Student: The target is an MmcB family DNA repair protein from Rhodobacterales: MNNLSLKLQAGQLLARGVCRHLLTHNFTSLEEFTPERGKRVDVMAIGPKGEIWVIECKSGREDFRSDHKWRGYLEWCNRFFWAVDDMFPLELLPEDTGLIIADSYGAEVV

The starting nanobody, numbered sequentially along its chain, is: QVQLVETGGGLVQPGGSLRLSCTASGFTSKYIIMTWYRQAPGKQRELVAVISIPSGNTNYTDSVRGRFTISRDNTKNMVYLQMNSLKPEDTAVYYCNVALDDSWGQGTQVTVSS

Backbone model:
């Protein structure tokens, strides 16, 4: 539990860690980017060769189950990832998507 | 096939301004994200600015935020990069690109020098 942080949303803390990690790999991360009306992605990361990664941050079971829009993001990216903390029930995630384990300070692409 | 032509580069003094233009043609998709990159000698190409054509949403790398502005013509054929308060570290070849497309133009040289 993030019991020492201010009242930031759990997803925002995950996004922060993801963005810090991706910077070390020469990606430029764009938080809360809207590629088209009605499609706001948590993180869009753009690499030096025009790569686009979309990362959706999920804080728990209900957050994941209520997300019905994520397949629409696949048209906007080379790779799609879920970013979750180490407490997240990984069995909920589709097997053919990417996975990032994150906290507010960093991340690891699995 | 998307074709990209960058223009508007040149030599400018520190503190000056330039406006780069990108003419892009051959679009077939509504999923269009246009970007400006730059590459200085001996360095990796880096993102400068991004615009989503459908939404008009923009973003910038931190080193240019507040100085550069990406915009588009409503005709969807032109994207611009207005560069103000130019610094020597902005010296680079500037490229526009359509995201997810492996097409790159020749770029346009920007040199900021006293």
């Amino acid at each position: 539990m993030n019991n020492l942080s201010l009242k930031l949303q759990a997803g925002q803390l995950l996004a922060r860690g993801v963005c810090r990690h991706l910077l070390t790999h020469n990606f430029t991360s764009l938080e809360e980017f809207t590629p088209e009306r009605g499609k706001r992605v948590d993180v869009m990361a753009i690499g030096p060769k025009g790569e686009i990664w979309v990362i959706e941050c999920k804080s728990g079971r209900e957050d994941f189950r209520s997300d019905h829009k994520w397949r629409g993001y696949l048209e906007w990216c080379n790779r799609f990832f879920w970013a979750v903390d180490d407490m997240f029930p990984l069995e909920l995630l589709p097997e053919d998507t990417g996975l990032i384990i994150a906290d507010s300070y960093g991340a690891e692409v699995v | 096939q998307v074709q990209l032509v960058e223009t508007g580069g040149g030599l400018v003094q520190p503190g000056g301004s330039l406006r780069l233009s990108c003419t892009a043609s051959g679009f077939t998709s509504k999923y269009i994200i246009m970007t400006w990159y730059r590459q200085a000698p001996g360095k990796q190409r880096e993102l400068v600015a991004v615009i989503s054509i459908p939404s008009g949403n923009t973003n910038y790398t931190d080193s240019v935020r507040g100085r550069f502005t990406i915009s588009r013509d409503n005709t969807k054929n032109m994207v611009y990069l207005q560069m103000n308060s130019l610094k020597p570290e902005d010296t680079a070849v500037y490229y526009c690109n359509v995201a997810l497309d492996d097409s790159w133009g020749q770029g346009t040289q920007v040199t900021v020098s006293s």

Tutor: All the structures and binding outcomes here are computed predictions, not assay measurements.

Student: What do N57E and N59Y, both in CDR2, do to the interaction with the target?

Tutor: They are predicted to tighten it. E57 lies against target F33 and T34, as the asparagine did, but adds hydrogen bonding to T34, including its backbone. Y59 keeps the contact with target L30, and its larger ring also reaches T28. Either swap could be responsible, and both go into the working design.

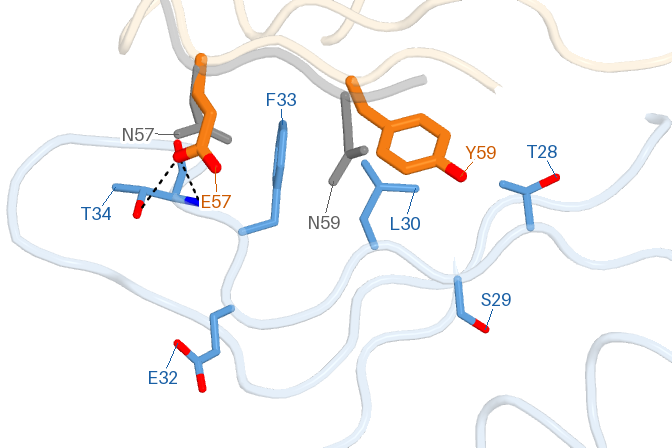
N57E and N59Y near target T28, L30, F33 and T34, with old side chains gray, new ones orange and target residues blue. Dashes in these pictures mark polar contacts in a single prediction; the text counts only contacts that most of the models share.

Student: Is binding worse or better with D101S in CDR3?

Tutor: Better, in the prediction. D101 only grazes target K49, and serine makes no lasting contact, so local contacts don't explain the gain. Elsewhere, binder I32 settles against target P35 and W76, while CDR3 loses touch with target I52. The working design keeps S101.

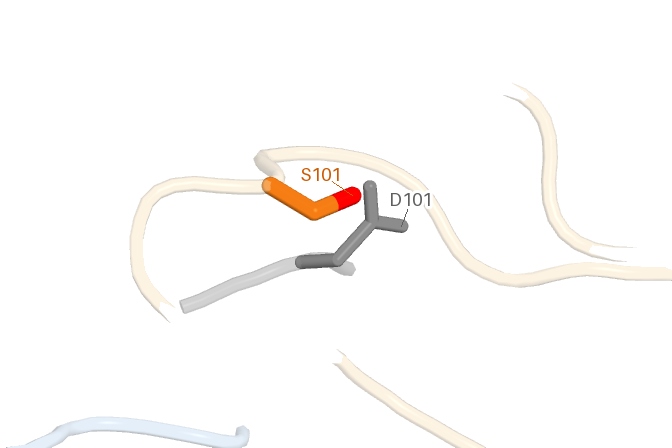
D101S, with no target residue close enough to be drawn.

Student: Is Y59F likely to strengthen binding?

Tutor: No, it is probably neutral. Phenylalanine covers target T28 and L30 just as tyrosine does, suggesting that the hydroxyl is dispensable. Y59 stays.

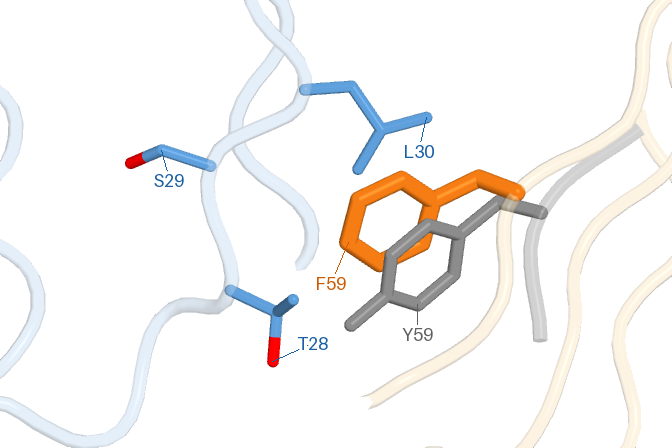
Y59F beside target T28, S29 and L30.

Student: Which way does binding move with I33F in CDR1 and L100G in CDR3?

Tutor: Downward: predicted binding deteriorates. Binder I33 touches target M44 and W76, and the new ring extends to target F33, P35 and I52. Glycine trades the leucine's contacts with target W76, C77 and N78 for backbone hydrogen bonds to G50 and N78. The ring may crowd its neighbours, since binder S52 loses packing against target P35, but this candidate can't separate the swaps.

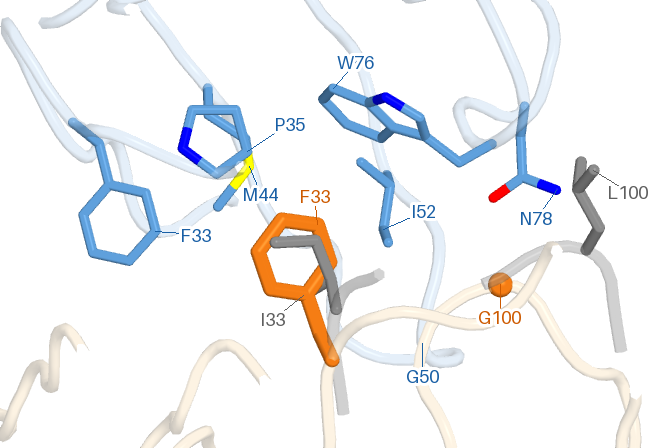
I33F and L100G among target F33, P35, M44, G50, I52, W76 and N78.

Student: Does the nanobody bind better with E57V?

Tutor: No, it is predicted to bind worse. Valine still touches target F33 but loses T34, including the backbone hydrogen bond. A hydrocarbon side chain cannot accept that bond, which probably explains the cost.

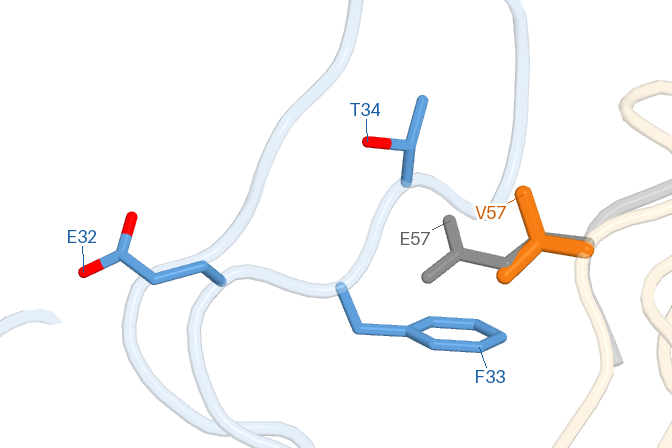
E57V beside target E32, F33 and T34.

Student: What does E57D do to the interaction?

Tutor: Nothing notable; the modelled interaction holds. Aspartate is shorter, yet preserves the contacts with target F33 and T34 and the bond to the T34 backbone. The carboxylate seems to matter more than the length. E57 stays.

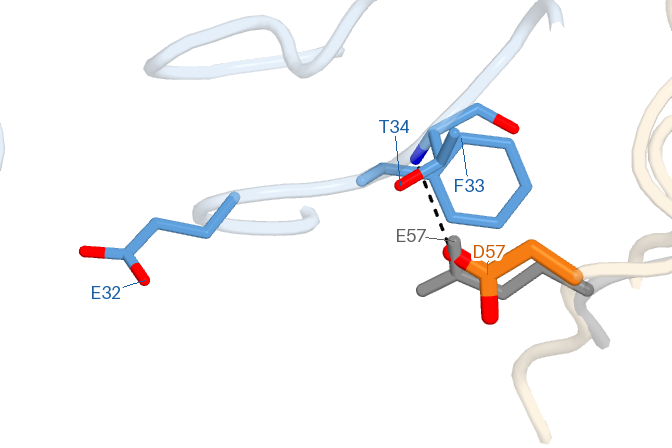
E57D beside target E32, F33 and T34.

Student: Is binding worse or better with S52Y in CDR2, together with L100D?

Tutor: Far worse, by prediction. Binder S52 nestles against target F33 and P35 and hydrogen-bonds to the P35 backbone. Tyrosine gives up that bond and F33, reaching W76 and bonding to E36 instead. D100 retains only target N78 from the leucine's contacts. Both bulk at 52 and a charge near target W76 could hurt.

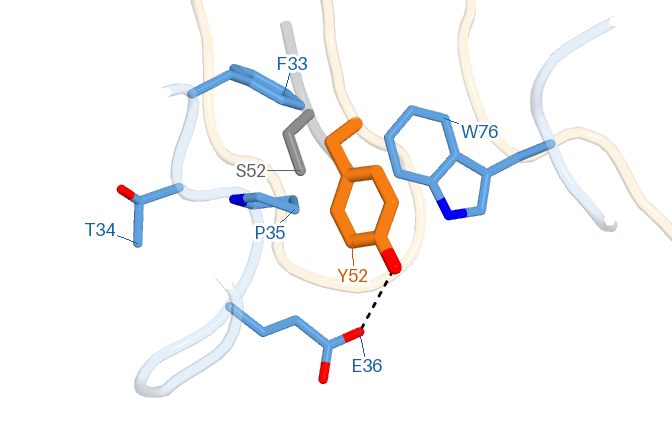
S52Y among target F33, P35, E36 and W76.

Student: Are P54R and S55R, in CDR2, likely to strengthen binding?

Tutor: No, they probably weaken it. R54 turns the proline's contact with target E36 into a salt bridge. R55 keeps the serine's bond to the target T34 backbone and adds contact with P35. However, binder S52 loses its bond to the P35 backbone. Removing the rigid proline or adding long side chains may unsettle the loop.

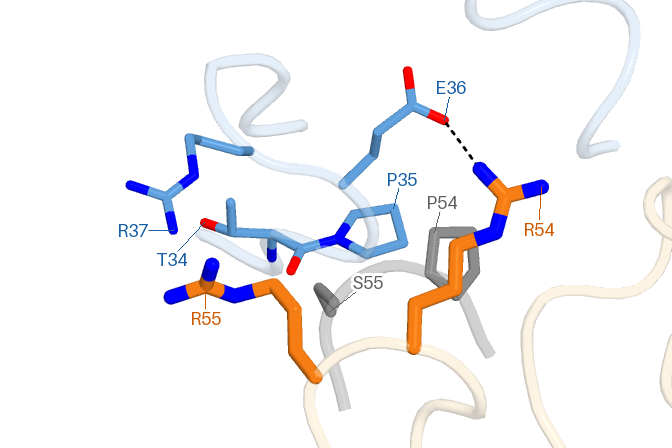
P54R and S55R near target T34, P35, E36 and R37.

Student: In which direction does binding go with K30R in CDR1, plus E57F?

Tutor: The prediction goes down. Arginine preserves the lysine's salt bridge with target E75. F57 rests against target F33 and T34 but cannot make the glutamate's backbone bond. Given E57V, that loss is the likelier cause.

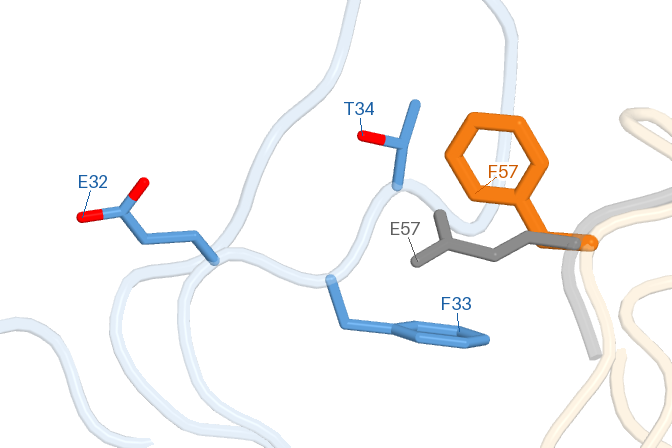
E57F beside target E32, F33 and T34.

Student: Does the nanobody bind better with Y59H and L100I?

Tutor: No, the prediction is about the same. Histidine offers another flat ring to target T28 and L30. Isoleucine keeps target W76 but lets go of C77 and N78, while binder A99 gains a backbone bond to N78. The leucine's wider contacts appear replaceable. Neither swap is kept.

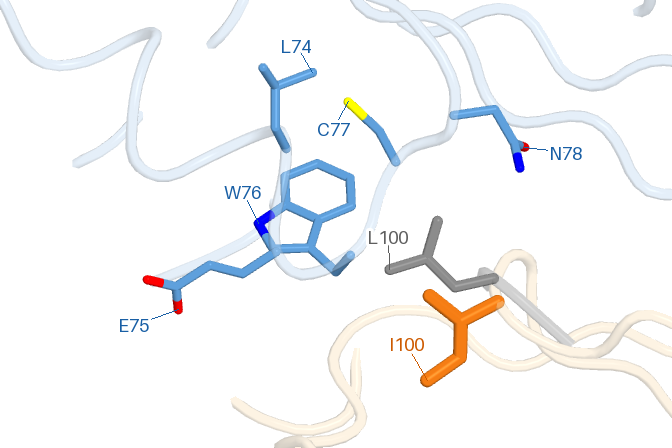
L100I beside target W76, C77 and N78.

Student: What does I33W do to the interaction?

Tutor: It is predicted to loosen it greatly. Tryptophan adds target F33 and P35 to the isoleucine's M44 and W76, but binder I32 loses target P35, and framework Y37 loses its bond to the target G50 backbone. The ring seems too large to fit without displacing other contacts, which also casts suspicion on the earlier I33F.

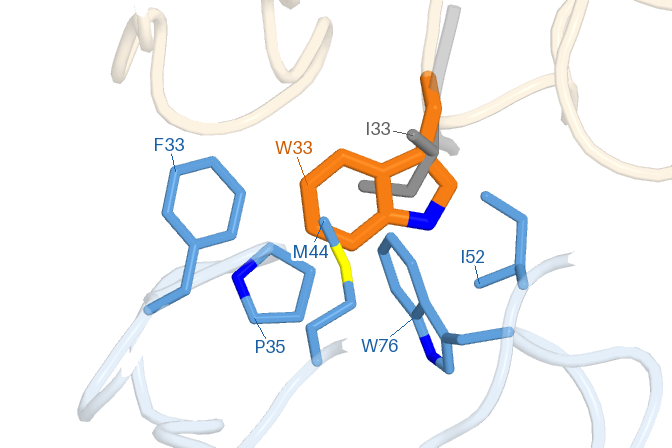
I33W among target F33, P35, M44, I52 and W76.

Student: Is binding worse or better with K30S and S52R?

Tutor: The prediction is far worse. No reliable bound arrangement emerges, so new contacts can't be described. Serine cannot make K30's salt bridge to target E75, and arginine may be too large for S52's place beside target F33 and P35.

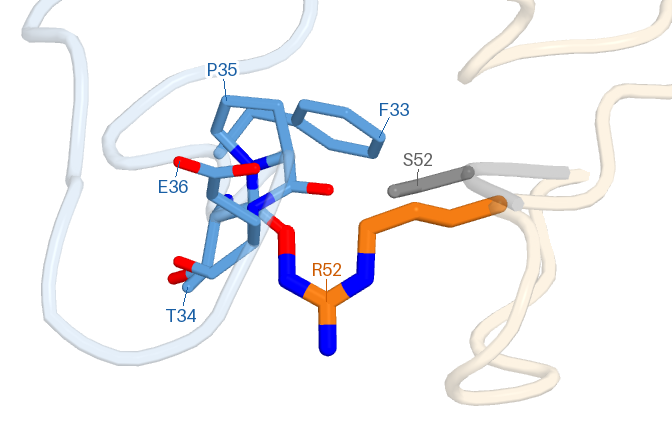
S52R near target F33, T34, P35 and E36.

Student: Is S52T with Y59F likely to strengthen binding?

Tutor: No, it probably weakens it greatly. F59 retains target T28 and L30 and was neutral alone, which points to T52. Threonine keeps target F33 but loses P35 and its backbone bond. Even an extra methyl group seems to stop the hydroxyl from sitting where it needs to.

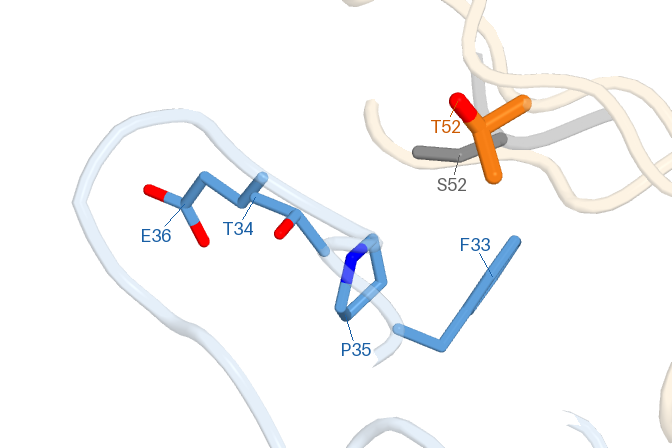
S52T near target F33, T34, P35 and E36.

Student: Which way does binding move with E57Y and, in CDR3, N97S?

Tutor: Sharply downward, in the model. Y57 keeps target F33 but loses T34 and the backbone bond. Binder residue 97 only brushes target G50, before and after. The loss at 57 fits the earlier pattern, though N97S may contribute in ways the contacts don't show.

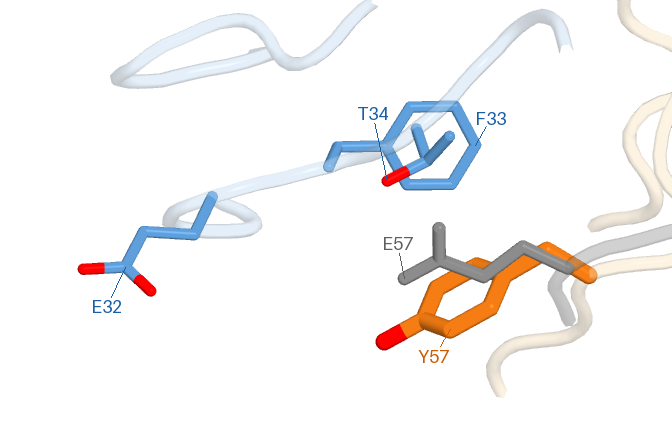
E57Y beside target E32, F33 and T34.

Student: Does the nanobody bind better with S55T and L100G?

Tutor: Yes, it is predicted to. Threonine keeps the serine's contacts with target T34 and E36, including the T34 backbone bond, and also reaches R37. Glycine sheds the leucine's side-chain contacts and bonds backbone to backbone with target W76, perhaps because it can approach more closely. The credit can't be divided, and both swaps join the working design.

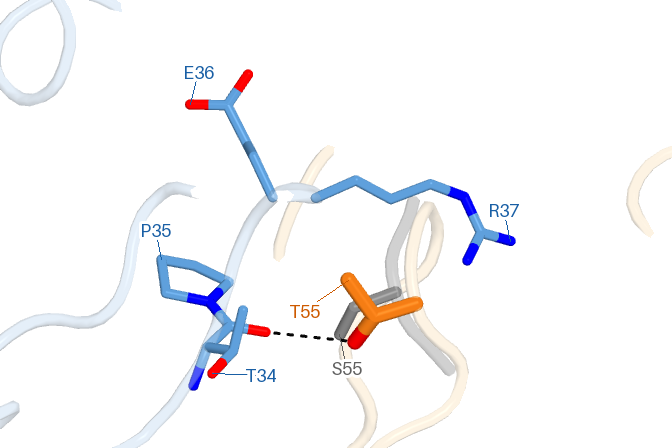
S55T beside target T34, P35, E36 and R37.

Student: What does G100A do to the interaction?

Tutor: It leaves the predicted interaction about the same. Alanine exchanges the backbone bond with target W76 for a packing contact with that residue, so neither glycine nor its bond looks essential. G100 stays.

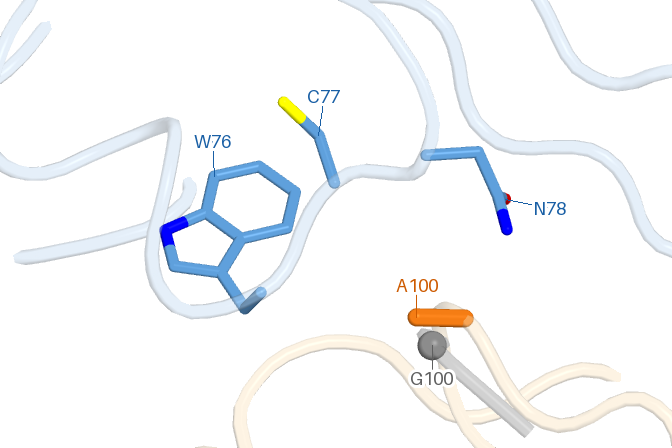
G100A beside target W76, C77 and N78.

Student: Is binding worse or better with S52Y and, in CDR3, A99M?

Tutor: Far worse, as modelled. Y52 again trades target F33 and the P35 backbone bond for E36 and W76. M99 leans on target W76, which alanine only skimmed, while binder K30 loses a salt bridge to target E36. S52Y has now fared badly with different partners, making it the main suspect.

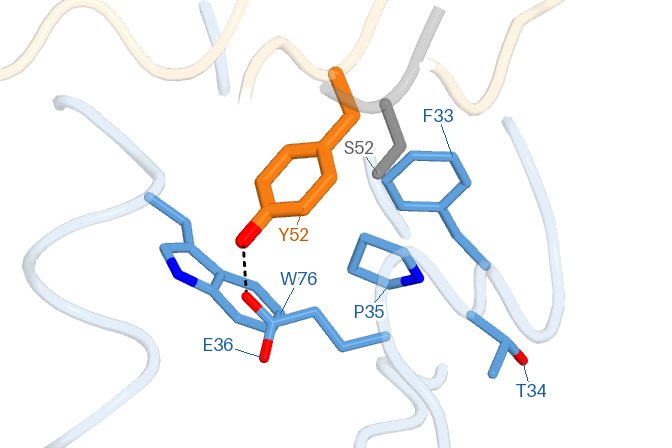
S52Y among target F33, P35, E36 and W76.

Student: Is I33V likely to strengthen binding?

Tutor: No, it is probably neutral. In this working design, binder I33 touches target P35, M44 and W76, and valine gives up only P35. This hydrophobic spot seems to tolerate trimming better than enlargement. I33 stays.

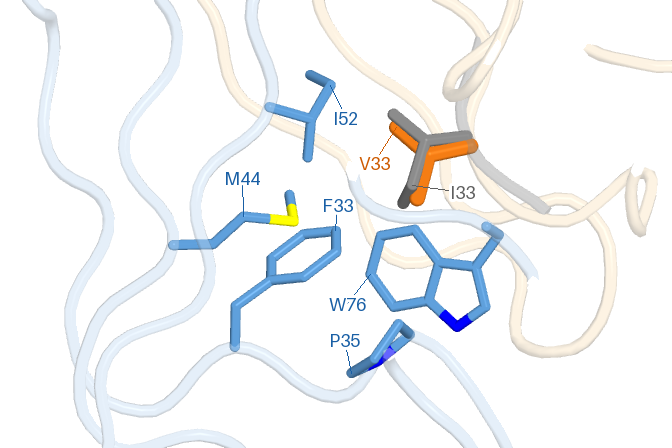
I33V among target F33, P35, M44, I52 and W76.

Student: In which direction does binding go with S29G in CDR1, plus Y59V?

Tutor: Predicted binding falls. G29 loses the serine's faint contact with target E75, and neighbouring binder K30 loses its salt bridge to target E36. V59 keeps target L30 and picks up F33, but no longer covers T28. A floppier CDR1 or the missing ring could be responsible.

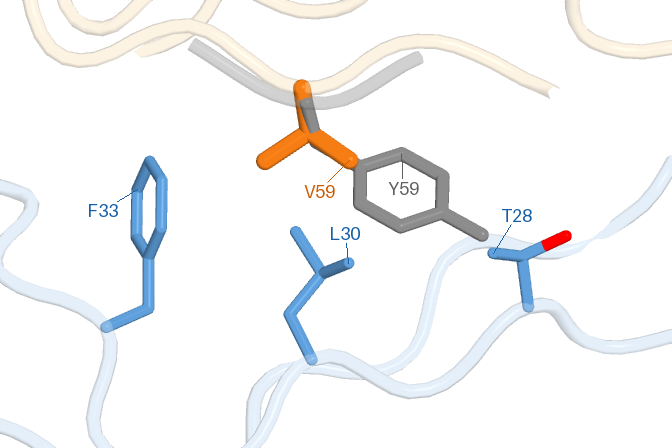
Y59V near target T28, L30 and F33.

Student: Which design comes out best overall?

Tutor: The one carrying S55T, N57E, N59Y, L100G and D101S. It is predicted to bind far better than the start, with a confidently modelled interface. Its sequence is: QVQLVETGGGLVQPGGSLRLSCTASGFTSKYIIMTWYRQAPGKQRELVAVISIPTGETYYTDSVRGRFTISRDNTKNMVYLQMNSLKPEDTAVYYCNVAGSDSWGQGTQVTVSS

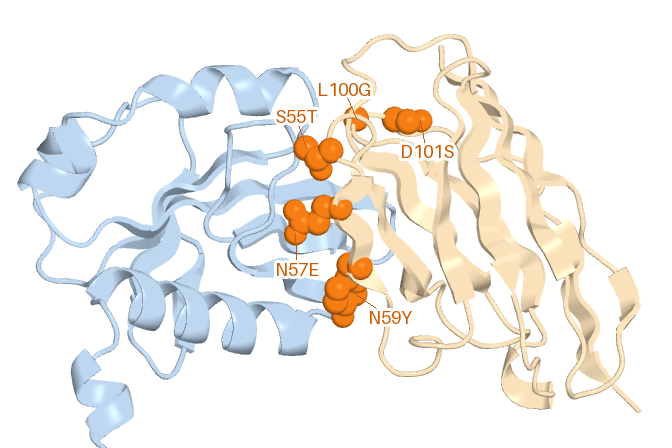
The final complex, with the target pale blue, the binder pale orange and side chains that differ from the start as orange spheres.

Student: What does this target want from a binder?

Tutor: The predictions favor CDR2 hydrogen bonds to the target backbone at T34 and P35. That means serine at binder position 52, threonine or serine at 55, and glutamate or aspartate at 57. At 59 they favor a flat ring over target T28 and L30, and at 33 isoleucine or valine against target M44 and W76. Glycine or alanine suits 100, and serine is preferred to aspartate at 101.

Binder K30 pairs with target E36 and E75, and I32 rests against target P35 and W76. The framework contributes too, with Y37 bonding to the backbone of target G47 and G50, Q44 bonding to N26, L47 against T28 and I46, and W104 against K49, though these framework positions are never varied.

The predictions disfavor anything larger than serine at 52, bulky rings at 33, hydrophobic or aromatic residues at 57, and paired arginines at 54 and 55. Extra contacts tend not to pay when they displace the hydrogen bonds to the target's backbone.